Researcher: The site on this target, a Nudix hydrolase domain-containing protein from Campylobacterales, features a tryptophan in a loop, with a glutamate-rich helix nearby. The binder is a nanobody, numbered sequentially along its chain rather than by an antibody scheme.

The target sequence: MASLVKAYGIVPYYVKGDDIKILLCKSVASKDRWGCLKGTKTRNETAYECAKREFFEESSISVDVALFEEYFEQLNDDKDVGVWLVNFKNIENIEKYFINDTLKEQYLSWENSKVKFFSLNNLPKIKKKQQDLINEIKDFLKSKNLHH

The starting nanobody: QVQLVESGGGSVQAGGSLRLSCAASGYTFSIRSLGWFRQAPGKEREGVAALNIRKGRTYYADSVKGRFTVSLDNAKNTVYLQMNSLKPEDTALYYCAAQDIVLDPNGKEVIQTYWGQGTQVTVSA

The predicted pose of the binder on its target:
Amino acid sequence: MASLVKAYGIVPYYVKGDDIKILLCKSVASKDRWGCLKGTKTRNETAYECAKREFFEESSISVDVALFEEYFEQLNDDKDVGVWLVNFKNIENIEKYFINDTLKEQYLSWENSKVKFFSLNNLPKIKKKQQDLINEIKDFLKSKNLHH
Amino acid sequence: QVQLVESGGGSVQAGGSLRLSCAASGYTFSIRSLGWFRQAPGKEREGVAALNIRKGRTYYADSVKGRFTVSLDNAKNTVYLQMNSLKPEDTALYYCAAQDIVLDPNGKEVIQTYWGQGTQVTVSA
């Protein structure tokens, strides 16, 4: 049996009024589907370290693992995907990285064509192997903030 | 500071080939990525090909896959873009670019991007 490959990442979110937005990326190889900022774990790091490292590599934003909230995963045939939620209100000076909810070009990893926040009520097309993961995150965030 | 100088641009007929070179000087210690971008008149700049140094992976825009190849010669600090089967729609100003991980005065890691001046590629029908 082949070894199971694991990828880890972060899904930032923020609340604006009654709206909740999550950060997604579109790779240069993808036509029209978006996914999480994540990457494959190496043997000399923890899953938390992998998620932080891959997020920094793709967004230029360094997120302290102490800020990681709930964990979600989707098991796939070739690669499992695990992500932590992070509330971006807890990150100092986060606004310098974005314009109109879009990561400024100077911070963008060139493996991605765009990194952008999307309202949970208007999500883009999601990569099929991450669709269930994003649905679970959406349901969780809406339930968590139902009474605000 | 890293300086990037492109060369190898020019005019070629459709179906032809060109090889762009980008010589890096000013030496960096933690380059994350090297890449090629292009901008046609009246259009936004777009990524063409990139090499992530740590991952050892290359990435290509769909419009150039199978025709263009990015490579790196570490000994010469030079990145190349081999362009085959050129089409008129490949006509553009081509830029070499690099992303470096540096420390700001407070010791925090930040990404700094360096751009070359560009080299013109013109593909006639």

How do they meet?

Modeller: All structures and effects on binding here are computed predictions, not measurements. The nanobody's S33, F37, A50, A97 and Q99 gather around that tryptophan, the target's W110. Its CDR3 covers the target's F56, while R54 and K55 in CDR2 pair with target glutamates. Each mutant is compared with the template, the best design so far.

Researcher: What happens with R32Y in CDR1 and Q99I in CDR3?

Modeller: That mutant is predicted to bind far more weakly. In the template, R32 hydrogen-bonds to the target backbone at F56 and E57, and Q99 does so at L108. The mutant has no reliable placement on the target. Losing those bonds may matter, but the two changes can't be separated.

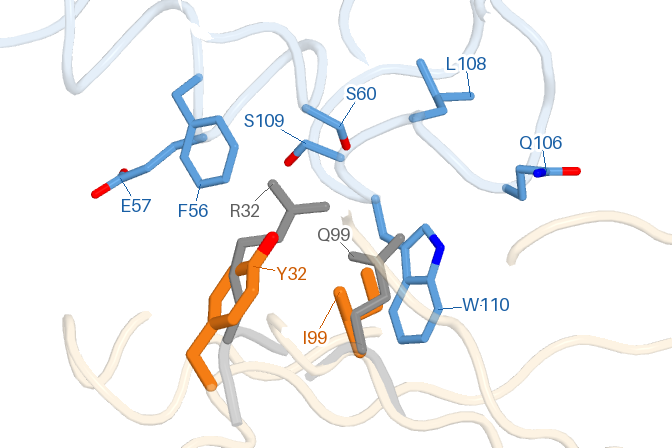
R32Y and Q99I laid onto the template's pose near target F56, E57, L108 and W110, with old side chains gray, new ones orange and target residues blue. Each close-up shows one of several predicted models, with close polar atoms joined by dashes; only those that persist from model to model count as bonds in the text.

Researcher: And L34P, in CDR1?

Modeller: It scores far below the template. L34 only grazes the target's W110, yet with proline no convincing complex emerges. Proline restricts the backbone and lacks an amide hydrogen, so it may disturb the nanobody's own structure.

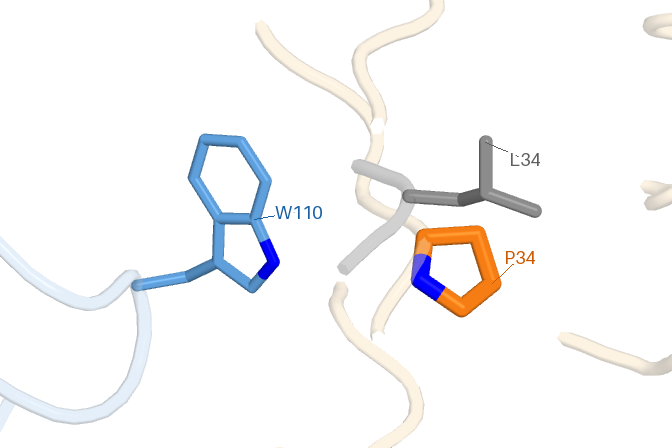
L34P beside target W110.

Researcher: Suppose R32Y is paired with Y59D in CDR2.

Modeller: This is expected to be a much weaker binder, again with an uncertain pose. Y59 rests against the target's E111, so aspartate would put one acid beside another. Both mutants carrying R32Y fare badly, but neither tests it alone.

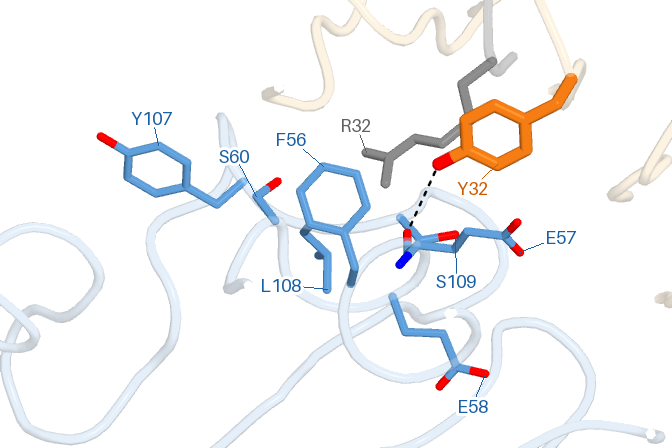
R32Y near target F56, E57 and S60.

Researcher: What about F29G in CDR1 with Q99R?

Modeller: The pair is predicted to bind more tightly and becomes the template. Position 29 has no lasting target contact either way. R99 keeps glutamine's bond to the target's L108 backbone and its packing on W110. Elsewhere, the nanobody's R32 gains a salt bridge to E57, N52 a hydrogen bond to E111, and Y59 contact with V28. Arginine suits backbone oxygens and aromatic rings, though the credit could belong to either change.

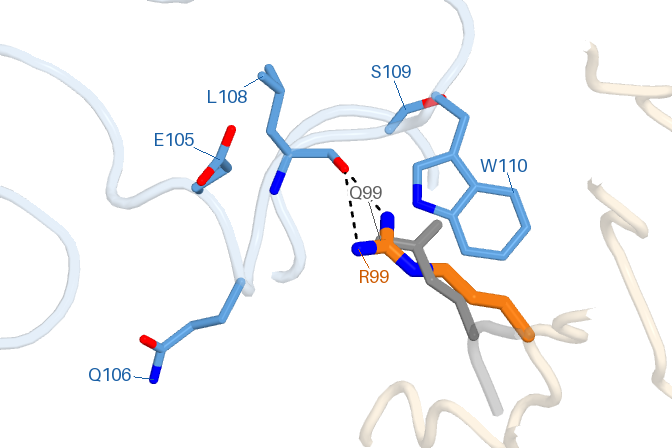
Q99R near target Q106, L108 and W110.

Researcher: How does L34Y do?

Modeller: It scores above the template and is carried forward. Tyrosine brushes the target's W110 as lightly as leucine does, so the contacts don't explain the gain.

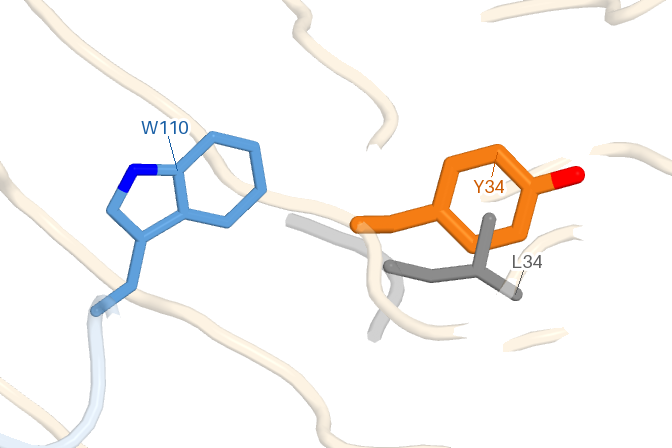
L34Y beside target W110.

Researcher: Now Y34D, together with V110G in the nanobody's CDR3?

Modeller: Predicted binding is much weaker. Before and after, position 34 hardly reaches the target's W110, and position 110 hardly reaches its F56. But the nanobody's R99 shifts, trading bonds to the target's Q106 and L108 backbone for bonds to the E57 backbone and S60, plus contact with S109. Either smaller side chain might support the binding loops less well.

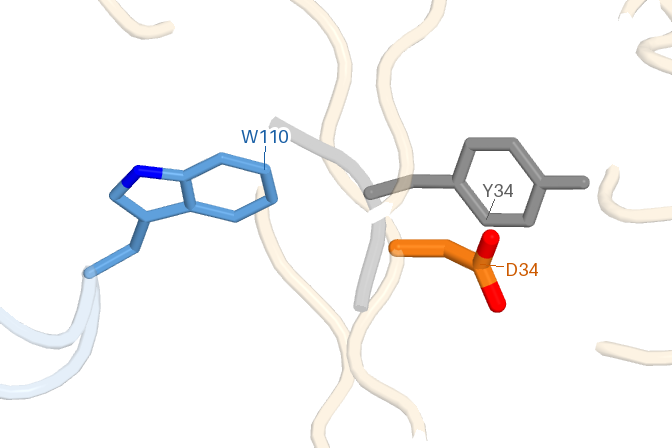
Y34D beside target W110.

Researcher: And Y34Q with V110P, at the same positions?

Modeller: That mutant scores far below the template, with no dependable pose. The original side chains make only glancing contact with the target, so I suspect an effect on loop shape, from either change or both.

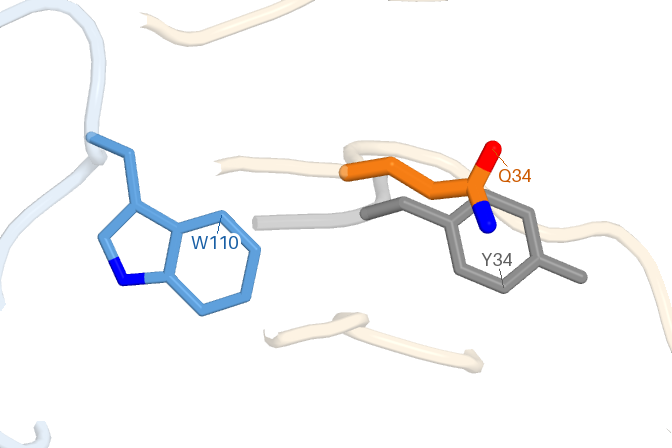
Y34Q beside target W110.

Researcher: What do D100A and T113I do in CDR3?

Modeller: Together they are expected to make a stronger binder, and both stay. Position 100 makes no steady contact either way, while I113 lies against the target's W110 as threonine does. The nanobody's R99 gains hydrogen bonds to the target's S60 and the backbone of E57 and Y107, although R32 loses its salt bridge and S33 and A50 lose contact with W110. A greasier neighbour for the tryptophan could help, as could one less acid near an acidic site. Neither is tested alone.

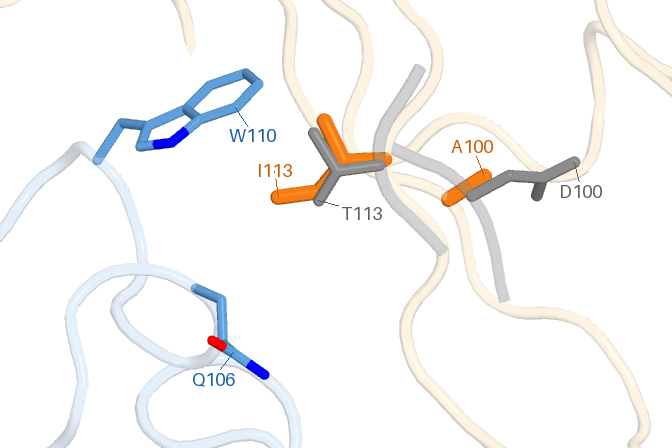
T113I and D100A, with target Q106 and W110.

Researcher: What is the call on R54Y in CDR2?

Modeller: It is predicted to bind more weakly. The nanobody's R54 forms salt bridges to the target's E54 and E57, despite sitting near the positive R53. Tyrosine hydrogen-bonds to R53 instead, and the nanobody's R32 regains its bridge to E57. The two lost bridges seem worth more than relief from that repulsion.

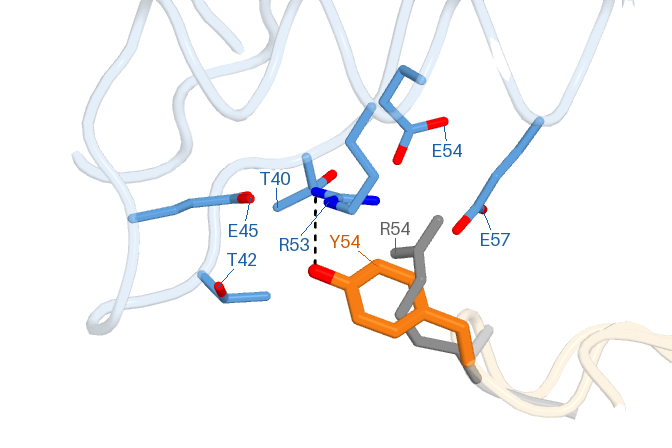
R54Y near target R53, E54 and E57.

Researcher: Take A97F and R99H, both in CDR3.

Modeller: They score far below the template. A97 and R99 both sit against the target's W110, and the mutant can't be placed with confidence. Phenylalanine may crowd the tryptophan, and histidine may be too short for arginine's hydrogen bonds. Either could be responsible.

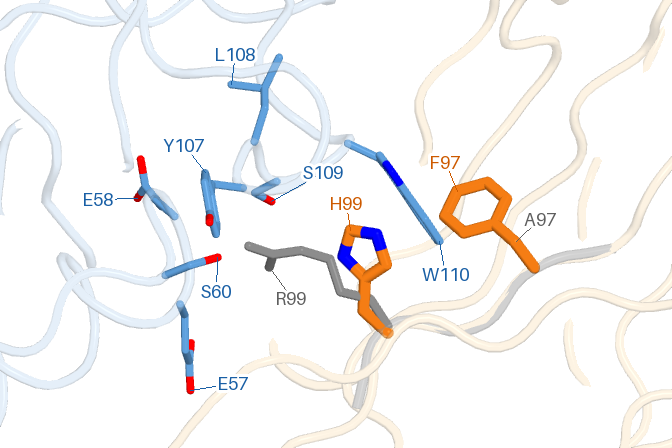
R99H and A97F laid onto the template's pose near target E57, S60 and W110.

Researcher: How about E109W, further along CDR3?

Modeller: It is expected to be a weaker binder. Glutamate rests on the target's F56, and tryptophan touches both F56 and R53. The nanobody's R32 also gains a salt bridge to E57, and I101 packs against that same residue. The contacts don't account for the drop, and more of them need not mean a better design.

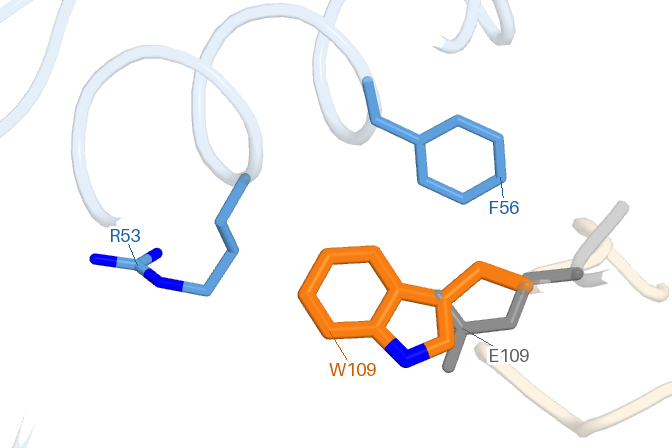
E109W near target R53 and F56.

Researcher: And N106L, in the same loop?

Modeller: It scores about level with the template, which stays as it is. Neither side chain keeps in touch with the target, so the leucine presumably has nothing there to pack against.

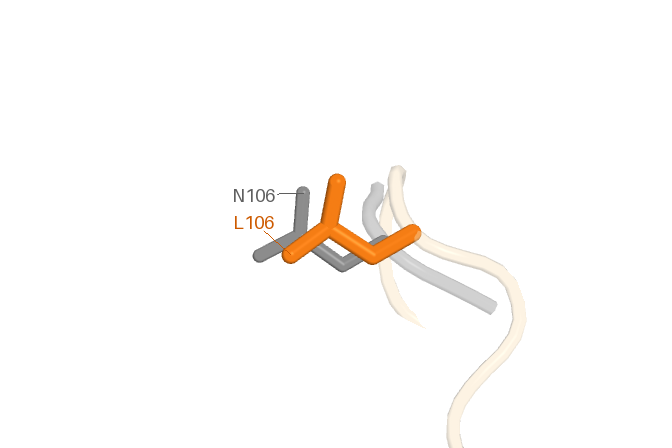
N106L, with no target residue close enough to be drawn.

Researcher: What if K55N in CDR2 accompanies R99H?

Modeller: The mutant is predicted to bind far more weakly. The nanobody's K55 bridges to the target's E54, E58 and E111, whereas neutral asparagine holds none of them. H99 still lies on W110 but loses arginine's bonds to E57, Y107 and S60 and its contact with S109. The nanobody's A50 regains contact with W110. Two polar networks vanish together, so I can't divide the cost.

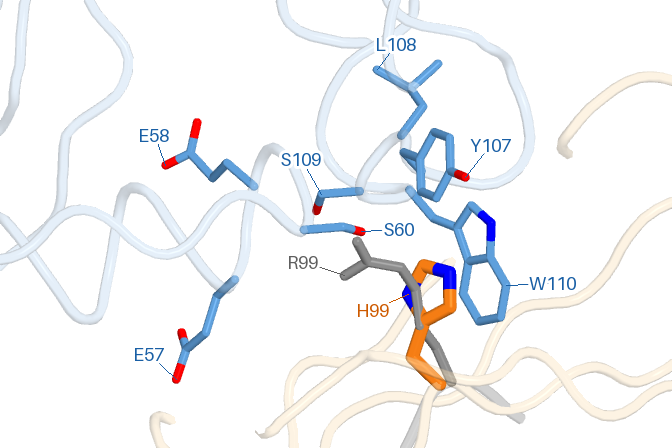
R99H near target E57, S60, Y107 and W110.

Researcher: What does R32L do in CDR1?

Modeller: It is expected to be a stronger binder and becomes the template. By this stage R32 has no persistent target contact, while leucine packs against the target's E57, probably along the carbon portion of its side chain. With the nanobody's R54 and R99 already bonded to E57, a compact nonpolar group may fit better than another arginine.

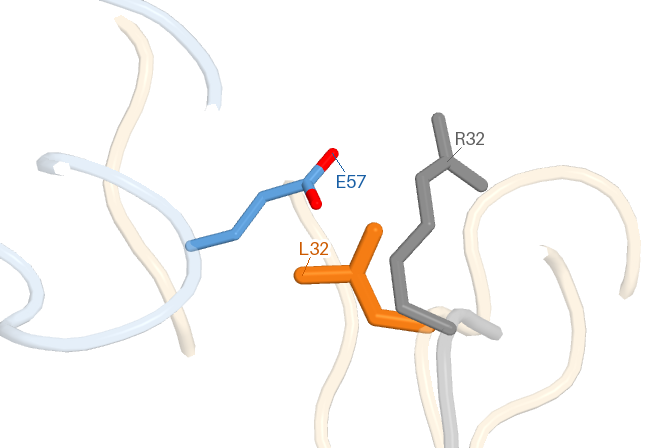
R32L beside target E57.

Researcher: And R54K in CDR2 with I113K in CDR3?

Modeller: That pair scores far below the template. K54 stays near the target's R53 and keeps the bridge to E57, but loses the one to E54. K113 still touches the target's Q106 and W110, now bringing a charge where isoleucine is nonpolar. The nanobody's R99 also loses its bond to S60. Either lysine could be costly.

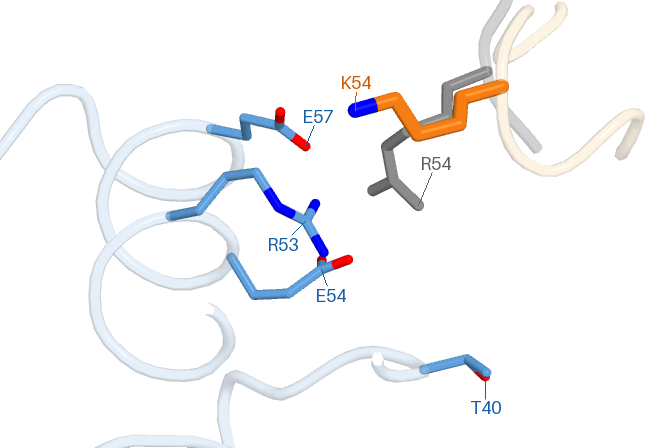
R54K near target R53, E54 and E57.

Researcher: Which design comes out best overall?

Modeller: The one carrying F29G, R32L, L34Y, Q99R, D100A and T113I. It is predicted to bind far more tightly than the starting nanobody, with a confidently modelled interface.

Its sequence: QVQLVESGGGSVQAGGSLRLSCAASGYTGSILSYGWFRQAPGKEREGVAALNIRKGRTYYADSVKGRFTVSLDNAKNTVYLQMNSLKPEDTALYYCAARAIVLDPNGKEVIQIYWGQGTQVTVSA

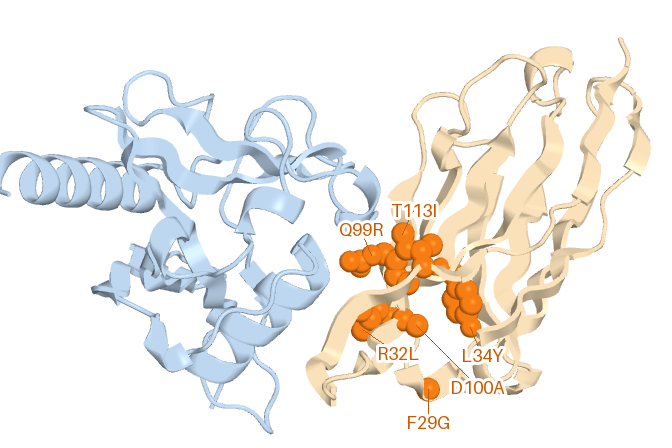
The final complex, with the target pale blue, the nanobody pale orange and side chains that differ from the start as orange spheres.

Researcher: So what does this target want from a binder?

Modeller: The predictions favor surrounding the target's W110 with the nanobody's F37, small alanines at 50 and 97, and isoleucine at 113, while I101 and I111 cover the target's F56. Arginine at 99 links the two patches, lying on W110 and hydrogen-bonding to S60 and the E57 backbone.

The target's E54, E57 and E111 are best met by the nanobody's positive R54 and K55, with N52 and Y59 also engaging E111. Leucine at 32 is favored against E57 once the other changes are in place, and tyrosine at 34 scores best despite its slight contact.

The predictions argue against proline at 34, tyrosine at 54 and tryptophan at 109. With less certainty, because these changes come in pairs, they also disfavor tyrosine at 32, acids at 34 or 59, a neutral residue at 55, bulk at 97, histidine or isoleucine at 99, glycine or proline at 110, and lysine at 54 or 113.